The target is a cold shock protein from Bifidobacterium, a member of a family known for binding single-stranded nucleic acids. The site in question spans several strands, their neighboring loops and a short helical stretch, and it mixes aromatic and aliphatic side chains with positive charges.

Target sequence: MPSGRIRWFDAKKGYGFIAGDDGKDVFLPQTALPQGVRNPRKGAKVEYSVIEGNRGQVAMGVTMVASAPSLVKATRPKPDDMAAIVEDLIKLLDSAGNGLRRHRYPSSADSRKLATLLRAVADDFDVQD

The starting design, a 63-residue minibinder: SYAEEKMAFLPFADGFNALARKQGGRVSKAYLRKSLRFLEESFPQFSNHPEYIRLKRTIKRLL

Structure prediction before any mutation:
Amino acid sequence: MPSGRIRWFDAKKGYGFIAGDDGKDVFLPQTALPQGVRNPRKGAKVEYSVIEGNRGQVAMGVTMVASAPSLVKATRPKPDDMAAIVEDLIKLLDSAGNGLRRHRYPSSADSRKLATLLRAVADDFDVQD
Amino acid sequence: SYAEEKMAFLPFADGFNALARKQGGRVSKAYLRKSLRFLEESFPQFSNHPEYIRLKRTIKRLL
Repeated sequence: MPSGRIRWFDAKKGYGFIAGDDGKDVFLPQTALPQGVRNPRKGAKVEYSVIEGNRGQVAMGVTMVASAPSLVKATRPKPDDMAAIVEDLIKLLDSAGNGLRRHRYPSSADSRKLATLLRAVADDFDVQD
Repeated sequence: SYAEEKMAFLPFADGFNALARKQGGRVSKAYLRKSLRFLEESFPQFSNHPEYIRLKRTIKRLL
């Protein structure tokens, strides 16, 4: 059974894409989503069936692979704590933006720290339910 | 838009047509209704596109 991760899904448009573990992108219509899943988050592990069309693969049925979604939700900061994290992120992005306007990326170490924080914050906002 | 037609709408139409050829009347009625709703909600901008018209006709025929 093919497996992969949600590349993106736009709930307003009703579709997105799966990045297959085999390196193939698969079109993901909402018709393939399991009951009760209306906005699968980016990076969620999925197993799926496909049909091969002339212009690529289309997902026909998707099962969310059990990650620890309750564990992720349980480790989510409280809103007050998250607000403080967001304030720190804004300061870091503002500093990075100033450097970019002077044609400089942050150092590799600072870029890695920023990328790690961005991913963590994105995951904490993008908790299903 | 051109990207949405090429990256989303036409791939969906091709996949549905392949499913219909493979399964014919065995395609679930629930899936057919979901597909019709999806087509109308997600791709209304293509309602005059020949593939949209053909796809909608195919769905209604199988229902």

Every structure here was computed, and every verdict on binding comes from those predicted interfaces, with nothing measured. In each round, a script made replacements in the current lead, meaning the best design up to that point.

The first round tried Phe38Tyr in the binder's second helix, where the phenylalanine nestled against the target's Gly14, Tyr15, Phe27, Pro29, Gln30 and Thr31. With this replacement, predicted affinity fell sharply. The variant could not be placed reliably on the target. Tyrosine adds only a hydroxyl, so this snug patch may have little tolerance for extra length or polarity.

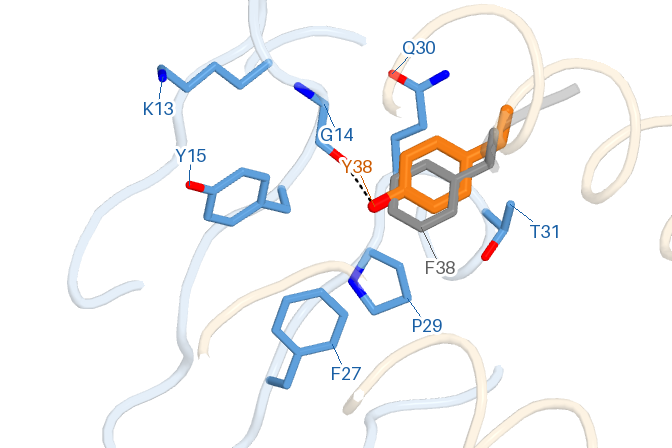
Phe38Tyr near the target's Tyr15, Phe27 and Pro29, with the old side chain gray, the new one orange and target residues blue. Here and below, any dashes link polar atoms that lie close in one sampled model; some don't hold up in repeat predictions, and the text doesn't count them.

Round two paired Met7Glu with Leu19Tyr in the first helix. Met7 only grazed the target's Phe17 and Phe27, while Leu19 rested on its Ile51 and Met60. The pair was predicted to make the binder far superior to the starting design, and this variant became the current lead. Glu7 and Tyr19 touched the same residues as their predecessors, and the binder's Tyr31 lost contact with the target's Thr31. A broader ring might cover the hydrophobic patch better, and glutamate might suit a positively charged neighborhood, but the contacts did not explain the gain or assign it to either replacement.

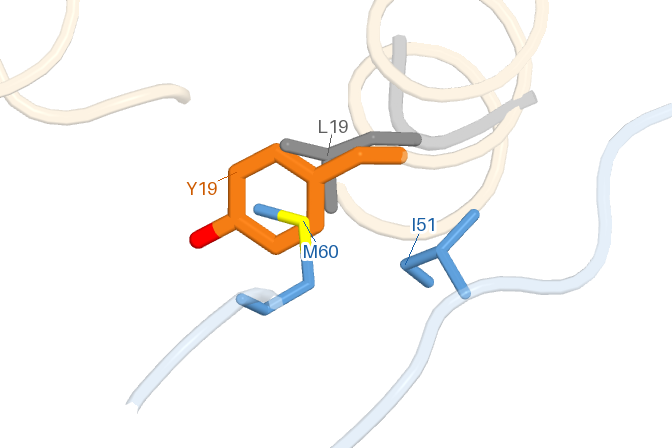
Leu19Tyr beside the target's Ile51 and Met60.

Next came Ser42Asn, at a second-helix serine that hydrogen-bonded to the backbone of the target's Lys13. Following the replacement, the modelled complex showed severely impaired binding. No dependable arrangement emerged. Asparagine can also donate a hydrogen bond, but its larger amide may not fit where a short hydroxyl did.

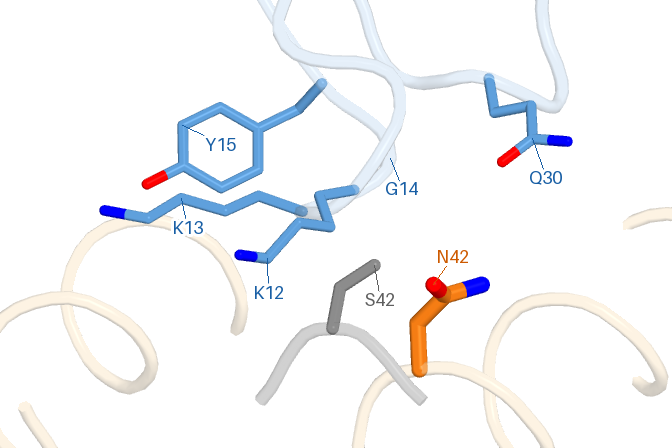
Ser42Asn with the target's Lys13, Gly14 and Tyr15.

Round four combined Tyr19Phe and Phe43Val. The binder's Tyr19 lay on the target's Ile51 and Met60, and Phe43, in a binder loop, leaned on the target's Tyr15. This variant was predicted to be a much weaker binder than the current lead. Its position on the target was uncertain. One replacement removed a hydroxyl and the other an entire ring, and this round alone could not separate their effects.

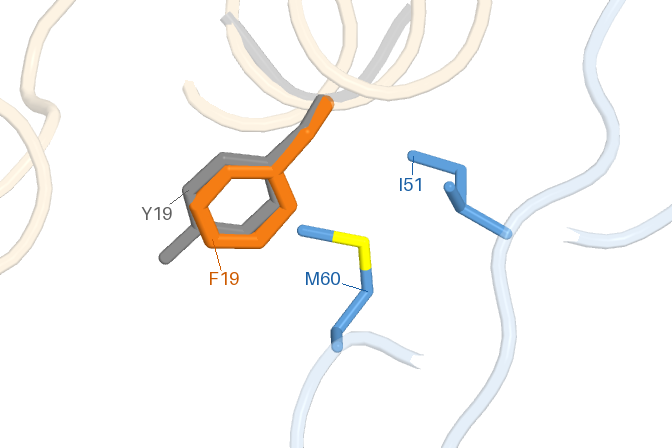
Tyr19Phe next to the target's Ile51 and Met60.

Round five applied Phe38Tyr to the lead carrying Glu7 and Tyr19, in which Phe38 still covered the target patch around Tyr15, Phe27 and Pro29. The model suggested that this left affinity far lower than before. Tyr38 hydrogen-bonded to the backbone of the target's Gly14 but no longer touched Tyr15 or Phe27. Some contacts appeared elsewhere, yet the binder's Phe43 also left Tyr15, and Glu4 lost its hydrogen bond to it. Accommodating the hydroxyl apparently cost more in aromatic packing than the new bond repaid.

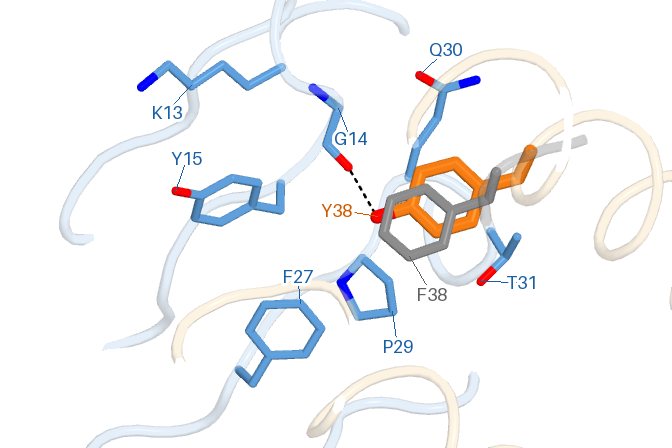
Phe38Tyr among the target's Gly14, Tyr15, Phe27 and Pro29.

Leu10Arg followed, at a first-helix leucine that lay against the target's Arg55. Computed affinity dropped steeply. The prediction offered no trustworthy complex to inspect. Leucine can pack along the hydrocarbon stem of an arginine, whereas a second arginine would probably bring like charges together.

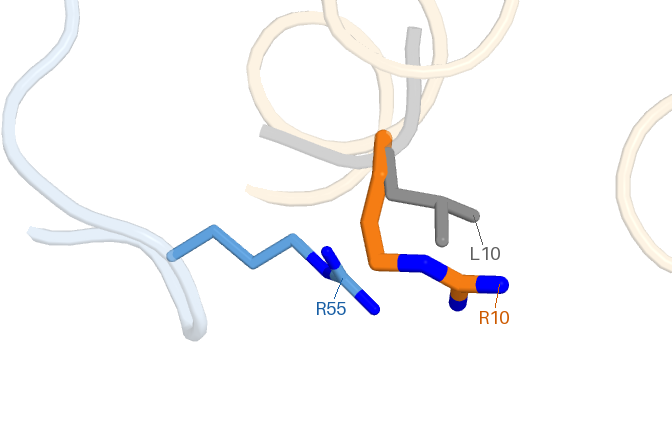
Leu10Arg beside the target's Arg55.

Round seven tested Glu4Pro near the start of the first helix. The glutamate formed a salt bridge with the target's Lys13, and both hydrogen-bonded to and packed against its Tyr15. By prediction, the replacement made the binder far inferior to the current lead. No convincing binding geometry was found. Proline can supply neither the charge nor the side-chain hydrogen bond, and its rigid backbone may also have disturbed the helix.

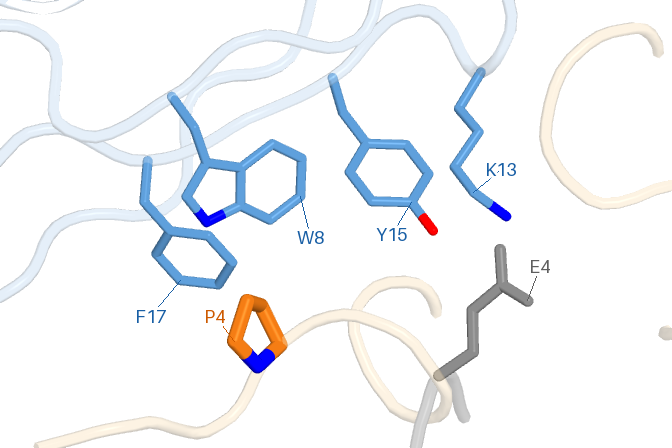
Glu4Pro laid onto the earlier design's pose, near the target's Lys13 and Tyr15.

Round eight brought Phe38His, again at the binder ring lying against the target's Tyr15, Phe27 and Pro29. Afterward, the complex was predicted to bind much more poorly. The variant found no clear seat on the target. Histidine is smaller than phenylalanine and tyrosine is larger, but both are more polar, which suggested that this patch prefers a wholly nonpolar ring.

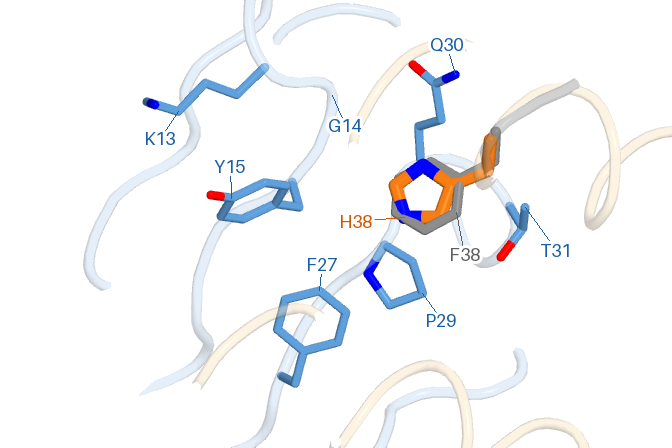
Phe38His overlaid on the earlier design's pose, with the target's Tyr15, Phe27 and Pro29.

Asp14Tyr came next, in the first helix. The aspartate touched the target's Arg55, forming a salt bridge with its side chain and a hydrogen bond with its backbone. The Asp14Tyr variant was expected to bind far more weakly than the current lead. How it would sit was unresolved. A bulky, neutral ring is probably a poor substitute for a compact carboxylate against this loop.

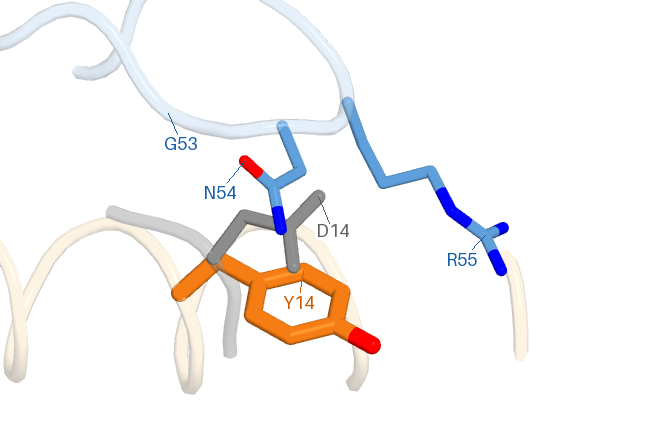
Asp14Tyr alongside the target's Gly53, Asn54 and Arg55.

Round ten joined Phe38His with Phe43Leu. Both binder phenylalanines touched the target's Tyr15, and Phe38 also covered the patch around Pro29. The model put affinity well below its previous level. Again there was no reliable pose. Phe38His had already done similar damage alone, so this said little about leucine at position 43, except that it provided no rescue.

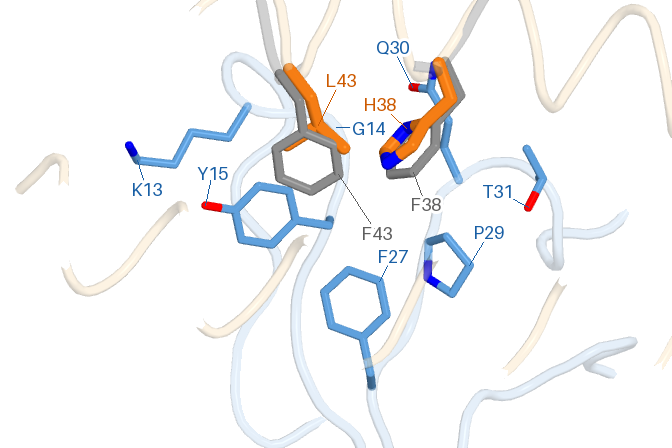
Phe38His and Phe43Leu laid onto the earlier design's pose, around the target's Tyr15, Phe27 and Pro29.

Round eleven tried Leu10Tyr, at the leucine resting on the target's Arg55. Predicted affinity fell a long way. Tyr10 still packed against Arg55, the binder's Glu51 gained a salt bridge to that arginine, and its Pro11 reached the target's Phe27, while Glu4 lost its hydrogen bond to the target's Tyr15. These shifts did not account for so large a drop. Together with Leu10Arg, the result hinted that this spot suits a moderately sized aliphatic side chain.

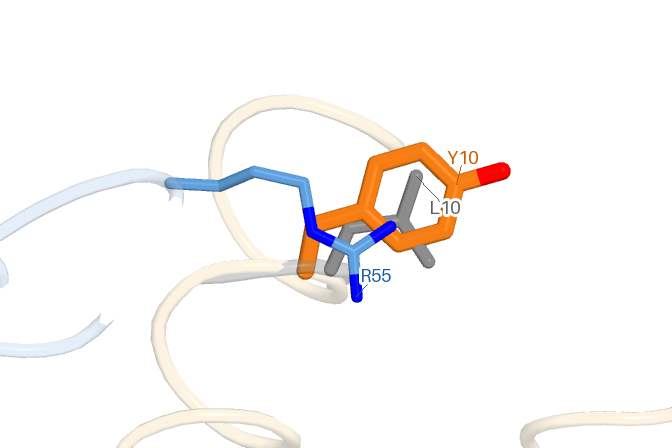
Leu10Tyr against the target's Arg55.

Then came Pro11Met, at a first-helix proline whose only partner was the target's Arg55. In the prediction, this made the binder superior to the current lead, and the variant took its place. Met11 kept Arg55 and also reached the target's Phe17 and Phe27. A long, flexible, nonpolar side chain plausibly filled the space over those rings, and removing proline may have steadied the helix.

The polar contacts shifted too. The binder's Glu5 took over from Glu4 in pairing with the target's Lys13, and Glu4 lost its hydrogen bond to Tyr15. Glu7 formed a salt bridge with the target's Arg55, while Asp14 stopped packing on that residue and added a hydrogen bond to the backbone of Asn54.

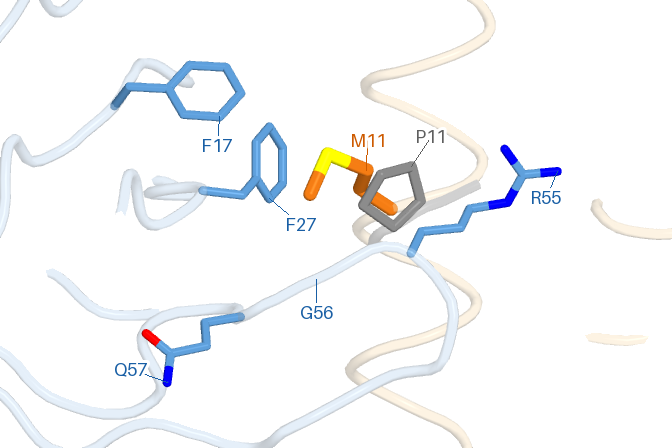
Pro11Met with the target's Phe17, Phe27 and Arg55.

Round thirteen made Tyr19Phe on its own in the new lead, where the tyrosine touched only the target's Met60. The resulting complex showed essentially unchanged predicted binding, and Tyr19 was retained. Phe19 contacted both Ile51 and Met60, so the hydroxyl seemed dispensable. This pointed to Phe43Val as the likelier culprit in round four, although the lead had changed since then.

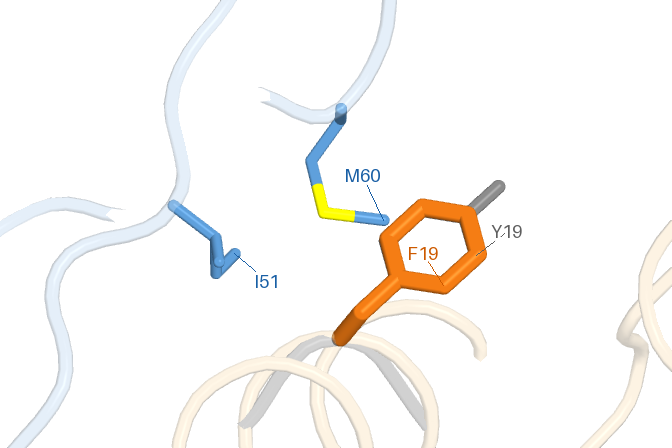
Tyr19Phe over the target's Ile51 and Met60.

Gly15Ile was next, at a first-helix glycine that just brushed the target's Ile51 and Val58. This variant was computed to be a much weaker binder than the current lead. It could not be docked with any certainty. Hydrophobic neighbors might seem to invite an isoleucine, but the helix probably passes too close to leave room for a branched side chain.

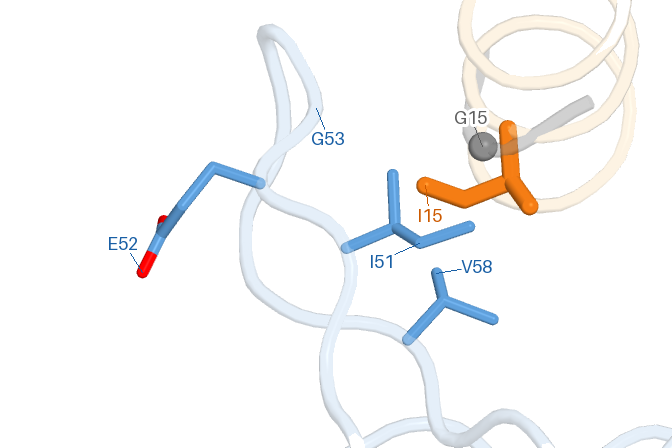
Gly15Ile near the target's Ile51 and Val58.

Round fifteen tested Asp14Trp. In the current lead, the aspartate packed against the target's Gly53 and Asn54 and hydrogen-bonded to the backbone of Asn54 and Arg55. The model suggested that the replacement left affinity lower than before. Trp14 lay against Asn54 and Arg55, and the binder's Tyr19 regained the target's Ile51, but the backbone hydrogen bonds were gone. Packing apparently could not make up for those polar anchors.

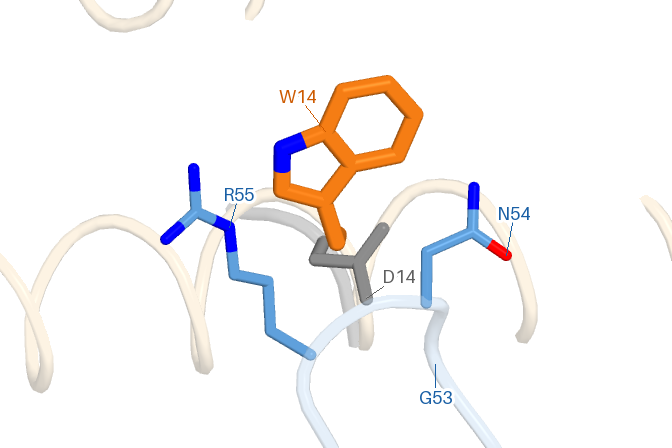
Asp14Trp at the target's Gly53, Asn54 and Arg55.

Round sixteen combined Phe12Leu and Asp14His in the first helix. Phe12 rested on the target's Pro29, and Asp14 held the backbone of its Asn54 and Arg55. With both replacements, expected affinity declined sharply. Leu12 touched the target's Phe27 instead of Pro29, His14 packed on Asn54 and Arg55 without the hydrogen bonds, and Tyr19 again reached Ile51. Losing those bonds fitted the pattern at position 14, but the blame could not be divided between the replacements.

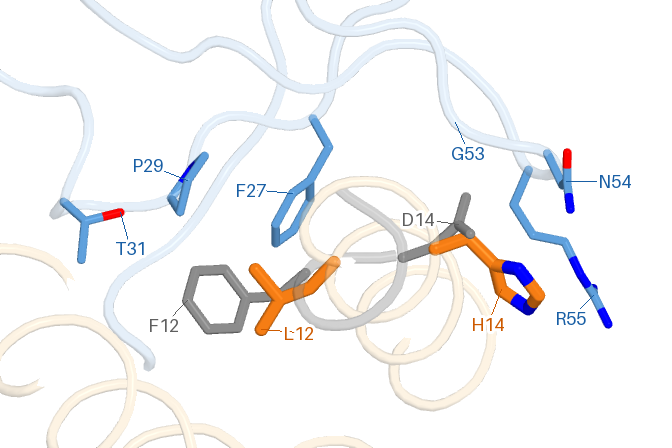
Phe12Leu and Asp14His with the target's Phe27, Pro29, Asn54 and Arg55.

Round seventeen tried Met11Glu, at the methionine spanning the target's Phe17, Phe27 and Arg55. This was predicted to make the binder inferior to the current lead. Glu11 kept only Phe27 and formed no salt bridge with Arg55. A carboxylate probably sits poorly over aromatic faces, even with a positive charge nearby.

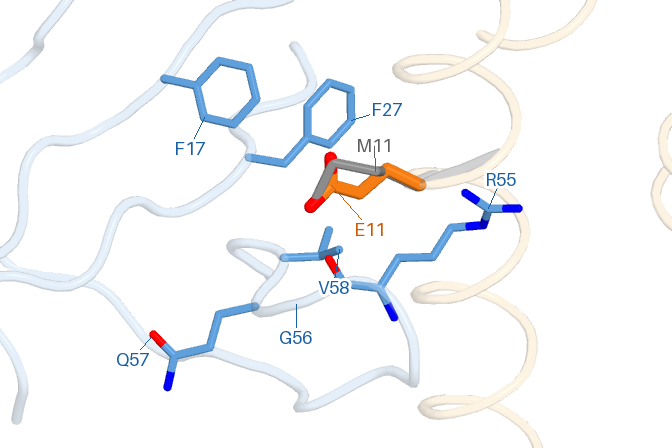
Met11Glu among the target's Phe17, Phe27 and Arg55.

The best design overall was the one from round twelve, carrying Met7Glu, Pro11Met and Leu19Tyr. It had a confidently modelled interface and was predicted to bind far better than the starting design.

Final sequence: SYAEEKEAFLMFADGFNAYARKQGGRVSKAYLRKSLRFLEESFPQFSNHPEYIRLKRTIKRLL

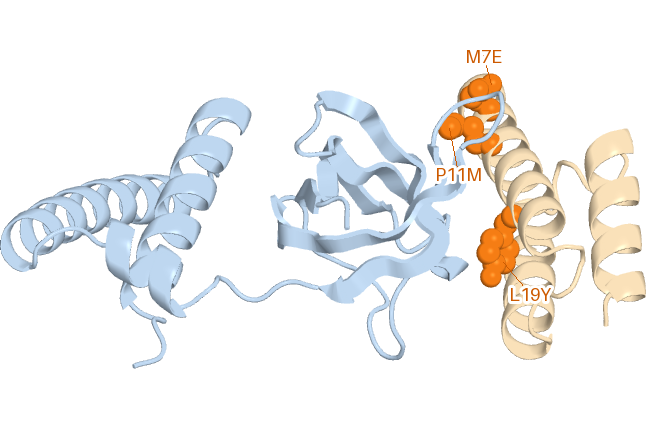
The whole final complex, with the target pale blue, the binder pale orange and side chains that differ from the start as orange spheres.

For this target, the predictions favor nonpolar cover over the patch formed by its Tyr15, Phe17, Phe27 and Pro29. On the binder, that means phenylalanine at 38 and a long, hydrophobic side chain such as methionine at 11. Ala8, Phe12 and Phe43 complete the cover, though none was changed alone. At binder position 19, tyrosine and phenylalanine appear equally suited to the target's Met60.

Around that core, the predictions favor short polar side chains that reach the target's backbone: Asp14 for its Asn54 and Arg55, and Ser42 for its Lys13. They also favor leucine at 10 against the target's Arg55 and glycine at 15, where space looks tight. Glutamates early in the first helix pair with the target's Lys13 and Arg55, although their separate worth was not established. The choices to avoid are polar rings at 38, a negative charge at 11, arginine or tyrosine at 10, proline at 4, and added bulk at 14, 15 or 42.